Scientist: The target is an HTH ArsR-type domain-containing protein: MKTNELQMKIDLSKVDLVTDCLKVLSNPDRLKILCVLVEDELNVQQIEIRTNVSQPTLSQQLTVLRKNKLVSTRREGKQIFYELRDIRVLKIMQTLYDLYCRS

The starting design is a 93-residue minibinder: DSEAERAKIRRVRKEAKARFKALAAKVKAGEITEEEVEEEVVAILELGKGKDEKLVYMLQFQSKQLGNLLPKLGKRLDKLVERLMEEFLAAQQ

Structure prediction before any mutation:
Amino acid sequence: MKTNELQMKIDLSKVDLVTDCLKVLSNPDRLKILCVLVEDELNVQQIEIRTNVSQPTLSQQLTVLRKNKLVSTRREGKQIFYELRDIRVLKIMQTLYDLYCRS
Amino acid sequence: DSEAERAKIRRVRKEAKARFKALAAKVKAGEITEEEVEEEVVAILELGKGKDEKLVYMLQFQSKQLGNLLPKLGKRLDKLVERLMEEFLAAQQ
């Protein structure tokens, strides 16, 4: 019973916020999309190529990410570019990388 | 928050990505020493100094990916980058 050693500063009013975020992250296609957006701002074609998530699923998942404010968009000519918006997600992705993708 | 500031951040991000890609190629080809890798990573992270906190964390993530190509250097590189990150973010408050 060593959990209290971590000095958990629990604010239970935040649980729904965290759960909502985790629900968005728990989809494999959305996670792949977020992973490729860590490095750069990408248009839809670039995301499709790098994730191998094909249409119409790609558009559906990008919509979920945008509506949940995890990504933002920028128009450049006729193209729509996506980038990570939420720094908390970036930090979560780094933690997951450290735990699962170590050399 | 202005479009001009966002454009600057995009340019820095593009430059950093290109330099990390070139660095990875040199590592794979055996054309670069560990000290030279560390120096280049520091220089790339310096591009993020005084910019956007998100950019600084994105550069850290790219350095971790590079470190996977260099098993012996990877942990040392991670520690170097963590120290620089703390310095840069503290200066930004």

Where do they meet?

Colleague: Binder helix 3 lies along a helical target surface formed by I87, L90, K91, Q94, Y97 and D98, with V38 alongside. Binder helix 1 faces the target's acidic loop, E39 to E41. Every structure and outcome here is computed, with nothing measured in a lab. Each step is compared with the reference, the best design so far.

Scientist: The first step is K17->I and M58->Q. Binder K17 forms a salt bridge with target D40, near target R50, and M58 rests on target L90. What happens?

Colleague: The pair outperforms the start in silico and becomes the reference. I17 still touches D40, while Q58 keeps L90 and hydrogen-bonds to the target's V38 backbone. That bond may help, as may losing the repulsion from R50.

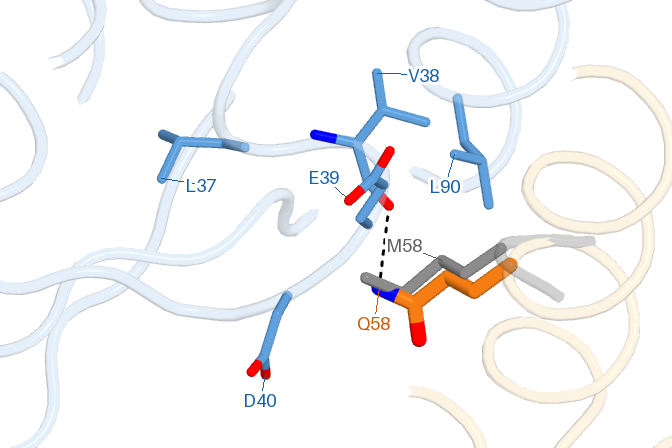
M58->Q near target V38 and L90, with the old side chain gray, the new one orange and target residues blue. Here and below, any dashes link polar atoms that lie close in one sampled model; the discussion ignores those that don't recur across predictions.

Scientist: What about Q62->M, K64->R and Q65->K? Q62 touches target E39, K64 pairs with target D98, and Q65 grazes target E39 and Y97.

Colleague: They are predicted to be beneficial and are kept. M62 and R64 retain those partners, while K65 settles against Y97 and forms a salt bridge with E39. Lysine plausibly suits this spot, offering its hydrocarbon stem to the ring and its charge to the acid, though its contribution isn't isolated.

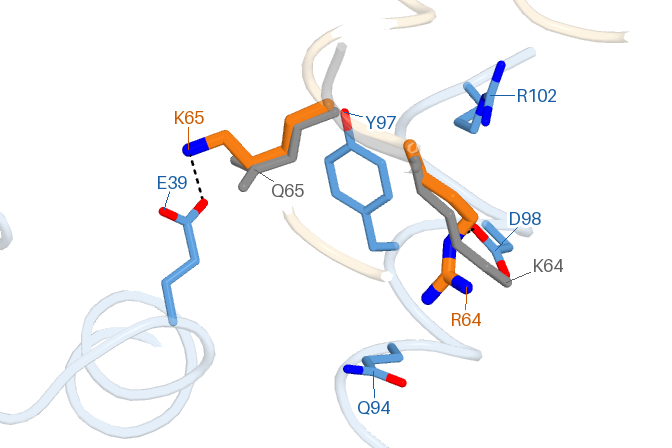
K64->R and Q65->K near target E39, Y97 and D98.

Scientist: Next come R10->Q, R13->K and Q58->Y. R10 touches target E41 and R74, R13 pairs with target D40 and E83, and Q58 bonds to target V38.

Colleague: This underperforms by a wide margin in silico and is dropped. The binder can't be placed reliably, so no contacts are available to explain why.

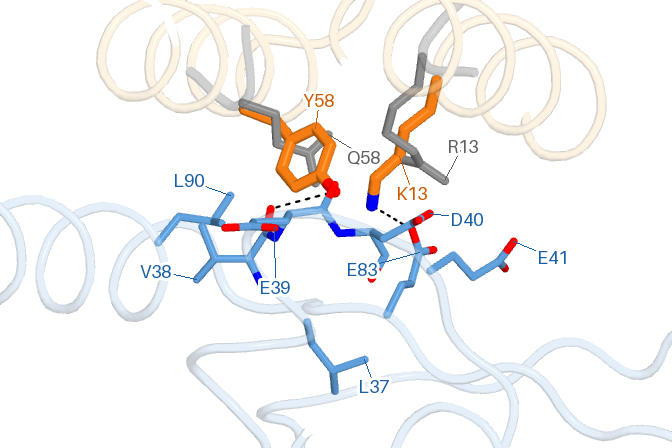
Q58->Y and R13->K near target V38, D40, E83 and L90.

Scientist: And I17->W with F61->M? I17 touches target D40, and F61 sits among target V38, E39, Q94 and Y97.

Colleague: The prediction is deleterious, so the reference stands. W17 shifts to E39, M61 loses E39, and binder Q58 loses its backbone bond. Methionine may fill the site less well than a ring, or bulky tryptophan may disturb the fit against the loop.

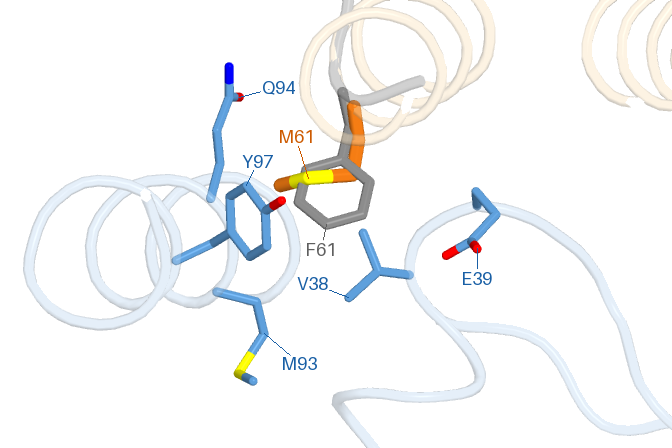
F61->M near target V38, E39, Q94 and Y97.

Scientist: Suppose I17->K comes with Y57->E. I17 meets target D40, while Y57 lies against target I87 and K91.

Colleague: That design underperforms in silico and is set aside. K17 regains the D40 salt bridge but sits near positive target R50. E57 keeps tyrosine's neighbors and adds target L90, so the cost may come from putting a charge on a greasy patch.

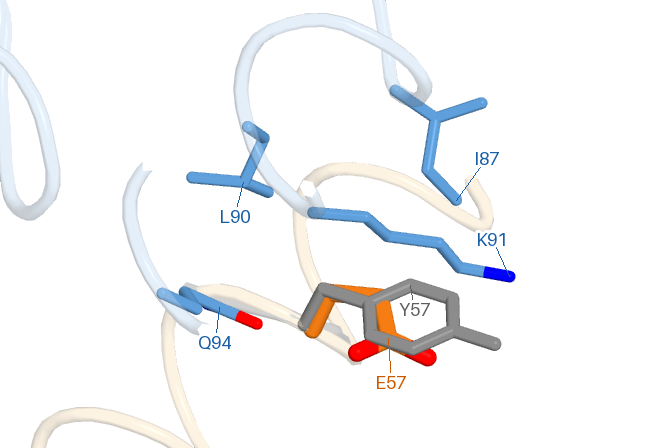
Y57->E near target I87, L90 and K91.

Scientist: How do R64->S and D78->W fare? R64 pairs with target D98, and D78, on binder helix 4, with target R102.

Colleague: They are predicted to be neutral and aren't kept. S64 hydrogen-bonds to target Q94 and touches Y97, while W78 leans on Q94 and R102. These contacts may offset the lost salt bridges.

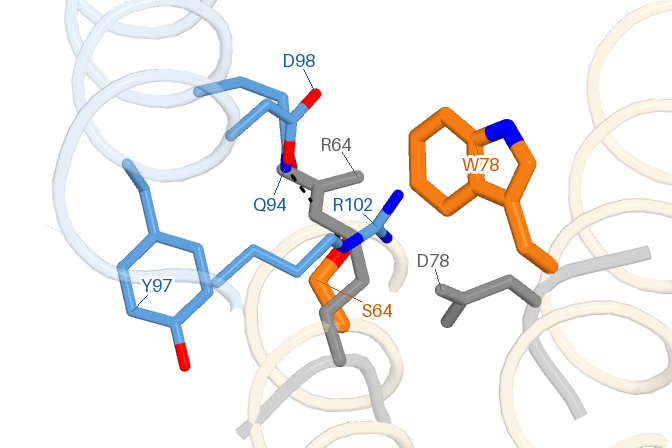
R64->S and D78->W near target Q94, Y97, D98 and R102.

Scientist: What does V56->L do? This helix 3 valine has no lasting contact with the target.

Colleague: It outperforms the reference in silico and replaces it. Leucine makes no steady contact either, but binder Q60 and R64 now engage target Q94. The larger side chain may act indirectly, adjusting how the helix sits.

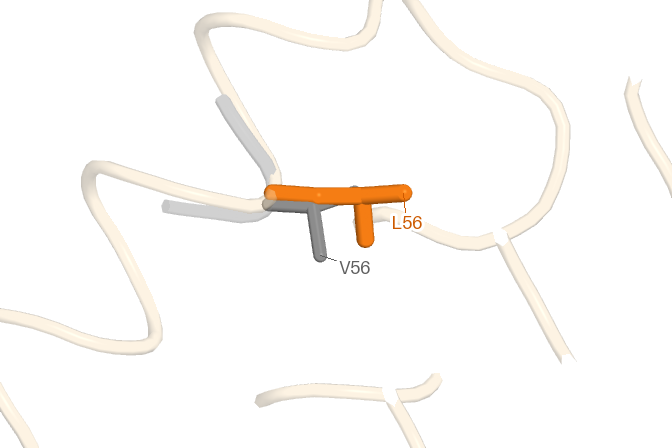
V56->L, with no target residue close enough to be drawn.

Scientist: Now take R64->K and K65->Q. R64 touches target Q94 and pairs with D98, while K65 touches target Y97 and pairs with E39.

Colleague: These reversions are predicted to be deleterious and are discarded. K64 keeps its salt bridge but loses Q94, and Q65 offers E39 a hydrogen bond in place of a charge pair. Both arginine's reach and lysine's charge could matter.

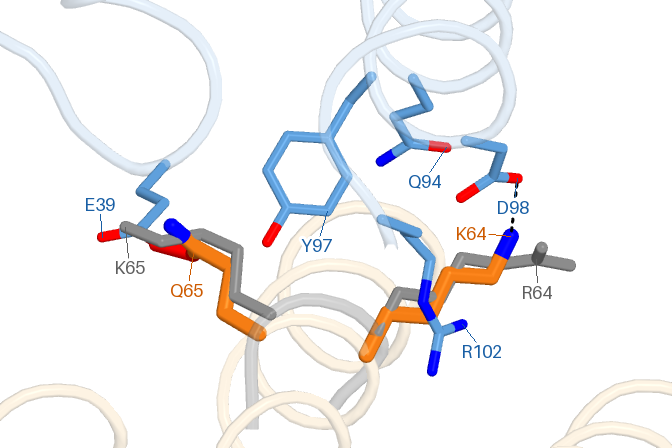
R64->K and K65->Q near target E39, Q94, Y97 and D98.

Scientist: What of Y57->V, Q58->N and Q60->H? Y57 covers target I87, L90 and K91, Q58 meets target V38 and L90, and Q60 bonds to target Q94.

Colleague: Together they underperform in silico, leaving the reference unchanged. V57 loses I87, N58 keeps the backbone bond but loses L90, and H60 has no steady partner. The shorter side chains at 57 and 58 probably cover the hydrophobic patch less fully.

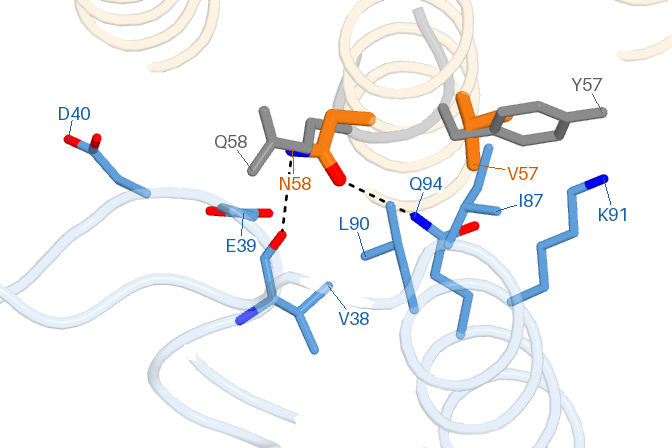
Y57->V and Q58->N near target V38, I87 and L90.

Scientist: Then Q58->M, R64->Y and N68->Q? Q58 bonds to the target's V38 backbone, R64 pairs with target D98, and N68 bonds to target Y97 and the C101 backbone.

Colleague: The set is predicted to be strongly deleterious and is rejected. All those polar links disappear. M58 touches target E39 and L90, Y64 only brushes target R102, and Q68 rests against it. Simple contact seems a poor substitute for well-placed bonds.

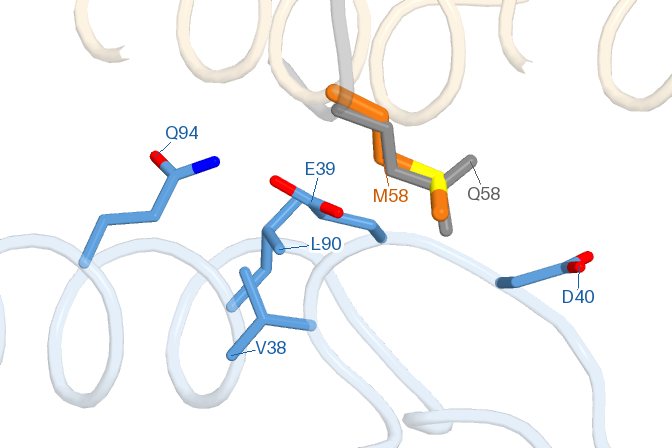
Q58->M near target V38, E39 and L90.

Scientist: And F61->L alone, where the ring meets target V38, E39, Q94 and Y97?

Colleague: Leucine underperforms in silico, so phenylalanine stays. L61 gains target M93 but loses E39, and binder R13 loses its salt bridges to the acidic loop. The flat ring probably spans the gap between the target's helix and loop better.

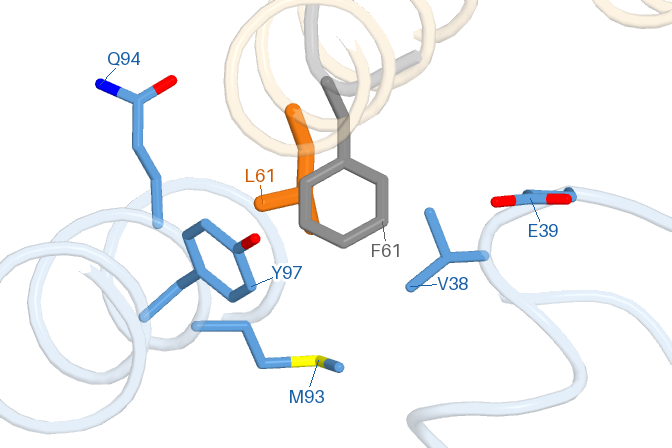
F61->L near target V38, E39, M93 and Y97.

Scientist: What about Q60->S? The glutamine lies against target Q94 and hydrogen-bonds to it.

Colleague: The predicted effect is neutral, and Q60 remains. Serine hardly reaches Q94, which suggests that this hydrogen bond adds little.

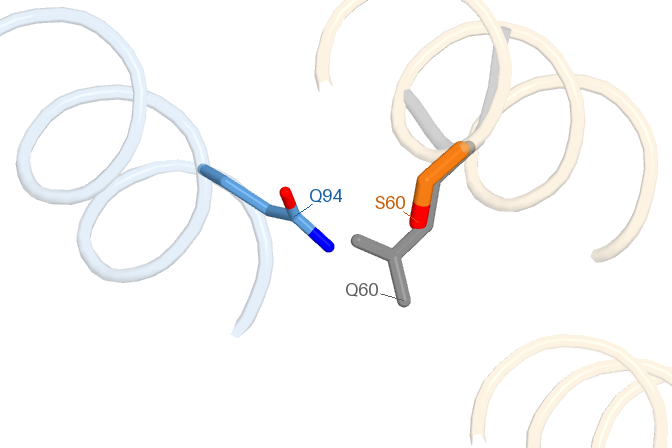
Q60->S near target Q94.

Scientist: Consider F61->N and R64->N. F61 spans target V38, E39, Q94 and Y97, and R64 meets target Q94 and D98.

Colleague: In silico the pair underperforms, and neither is kept. N61 touches V38 and bonds to E39 but leaves Q94 and Y97, while N64 loses the salt bridge. Small polar groups probably leave too much surface uncovered.

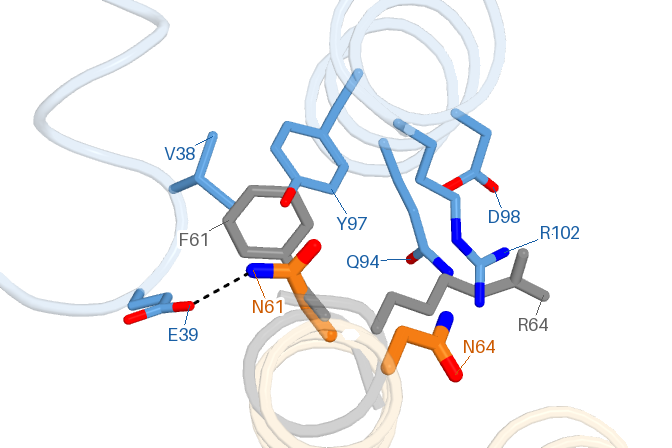
F61->N and R64->N near target V38, E39, Y97 and D98.

Scientist: How about Y57->L and G74->Q? Y57 covers target I87, L90 and K91, bonding to K91, and G74 on binder helix 4 just grazes target R102.

Colleague: This is predicted to be beneficial and becomes the reference. L57 covers the same patch, so tyrosine's hydroxyl looks dispensable. Binder Q74 and R64 both now lie against R102, which may secure that edge of the interface.

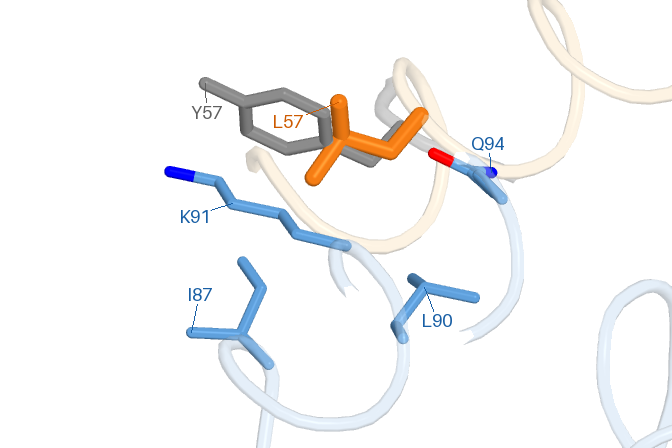
Y57->L near target I87, L90, K91 and Q94.

Scientist: Next are R10->E, I17->K and R64->L. R10 sits against target R74, I17 against target D40, and R64 against target D98 and R102.

Colleague: They underperform in silico and are dropped. K17 pairs with target E39 and D40, but E10 approaches the like charge of target E41. L64 touches target Y97 and R102 without pairing with D98. Trading one repulsion for another while losing that bridge may outweigh the gains.

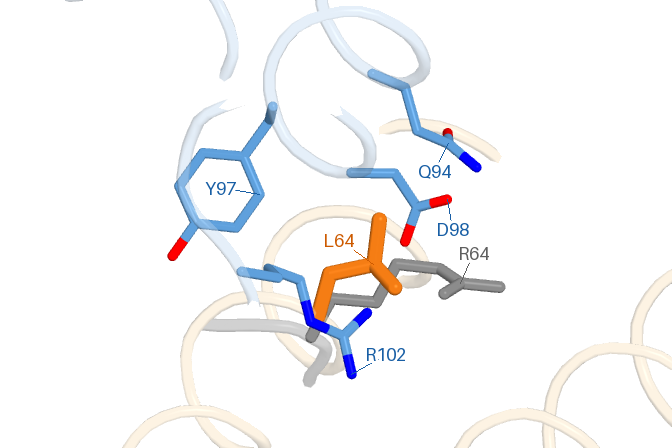
R64->L near target Y97, D98 and R102.

Scientist: And F61->Y with N68->I? F61 occupies its site between target V38 and Y97, while N68 bonds to target Y97, R102 and the C101 backbone.

Colleague: The prediction is strongly deleterious, and the reference holds. Y61 keeps the ring's contacts, whereas I68 touches Y97 and R102 without hydrogen bonds. Losing them is a plausible cause, though burying tyrosine's hydroxyl could also be costly.

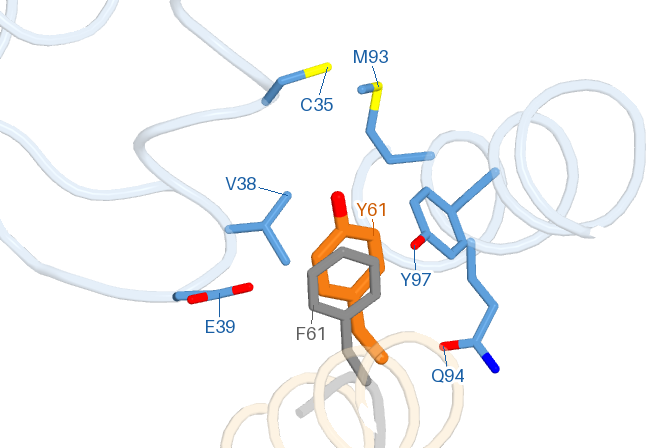
F61->Y near target V38, E39, Q94 and Y97.

Scientist: What follows from R10->D, K54->I and N68->V? R10 touches target R74, K54 pairs with target E83 and bonds to the L84 backbone, and N68 has the bonds just described.

Colleague: The design underperforms in silico and isn't adopted. D10 faces the target's acidic D40 and E41, I54 touches target R85 and I87, and V68 retains only target Y97. Repulsion and lost polar links could each contribute.

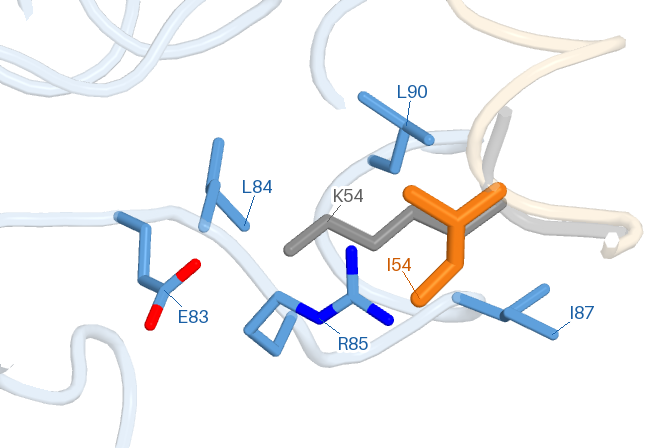
K54->I near target E83, L84, R85 and I87.

Scientist: What about Q58->A and R64->N? Q58 bonds to the target's V38 backbone, and R64 engages target D98 and R102.

Colleague: These are predicted to be deleterious, so both old residues stay. A58 only skims the target, and N64 touches R102 but loses D98. Both seem too short for their former partners, and alanine has no side-chain donor.

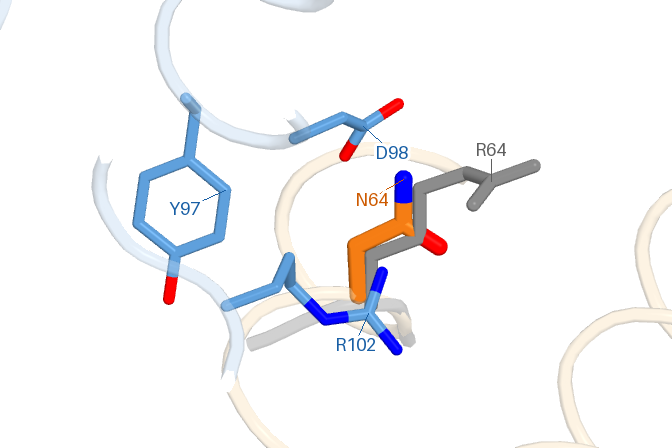
R64->N near target Y97, D98 and R102.

Scientist: And Q74->G, where the binder's glutamine rests on target R102?

Colleague: Glycine underperforms in silico, so Q74 stays. G74 scarcely reaches R102, and binder R64 loses its hold on that residue too. This isolates a benefit from glutamine, perhaps through steadying R102.

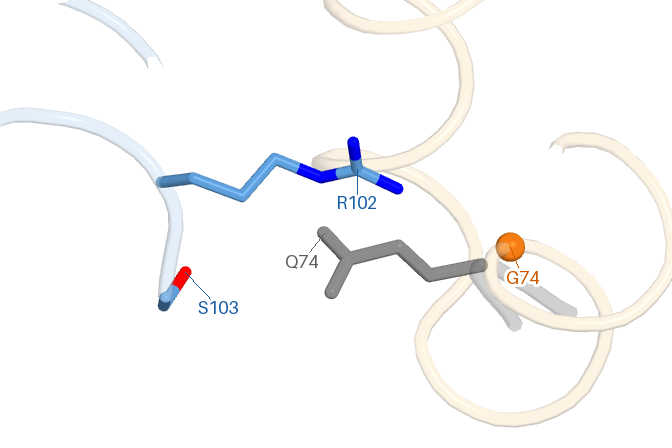
Q74->G near target R102 and S103.

Scientist: Which design is best overall?

Colleague: The one carrying K17->I, V56->L, Y57->L, M58->Q, Q62->M, K64->R, Q65->K and G74->Q. It far outperforms the start in silico, with a confidently predicted interface: DSEAERAKIRRVRKEAIARFKALAAKVKAGEITEEEVEEEVVAILELGKGKDEKLLLQLQFMSRKLGNLLPKLQKRLDKLVERLMEEFLAAQQ

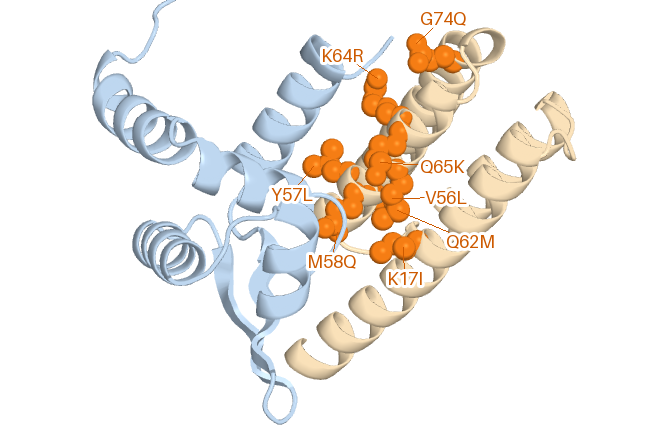
The final complex, with the target pale blue, the binder pale orange and side chains that differ from the start as orange spheres.

Scientist: So what does this target want from a binder?

Colleague: The predictions favor a hydrophobic center on helix 3, with F61 between target V38 and Y97 and L57 over target I87 and L90. Around it they favor hydrogen bonds from Q58 and N68 to the target backbone, and positive K54, R64 and K65 facing target E83, D98 and E39, respectively. Binder R13, K14 and I17 meet target D40, Q74 supports target R102, and L56 seems to help indirectly.

Single changes support F61, L56 and Q74, while the other preferences rest on grouped changes or modelled contacts. Position 60 tolerates serine, as does 64 alongside W78. The predictions argue against acids at binder positions 10 and 57, shorter side chains at 58, losing the ring at 61, and hydrophobic replacements for N68.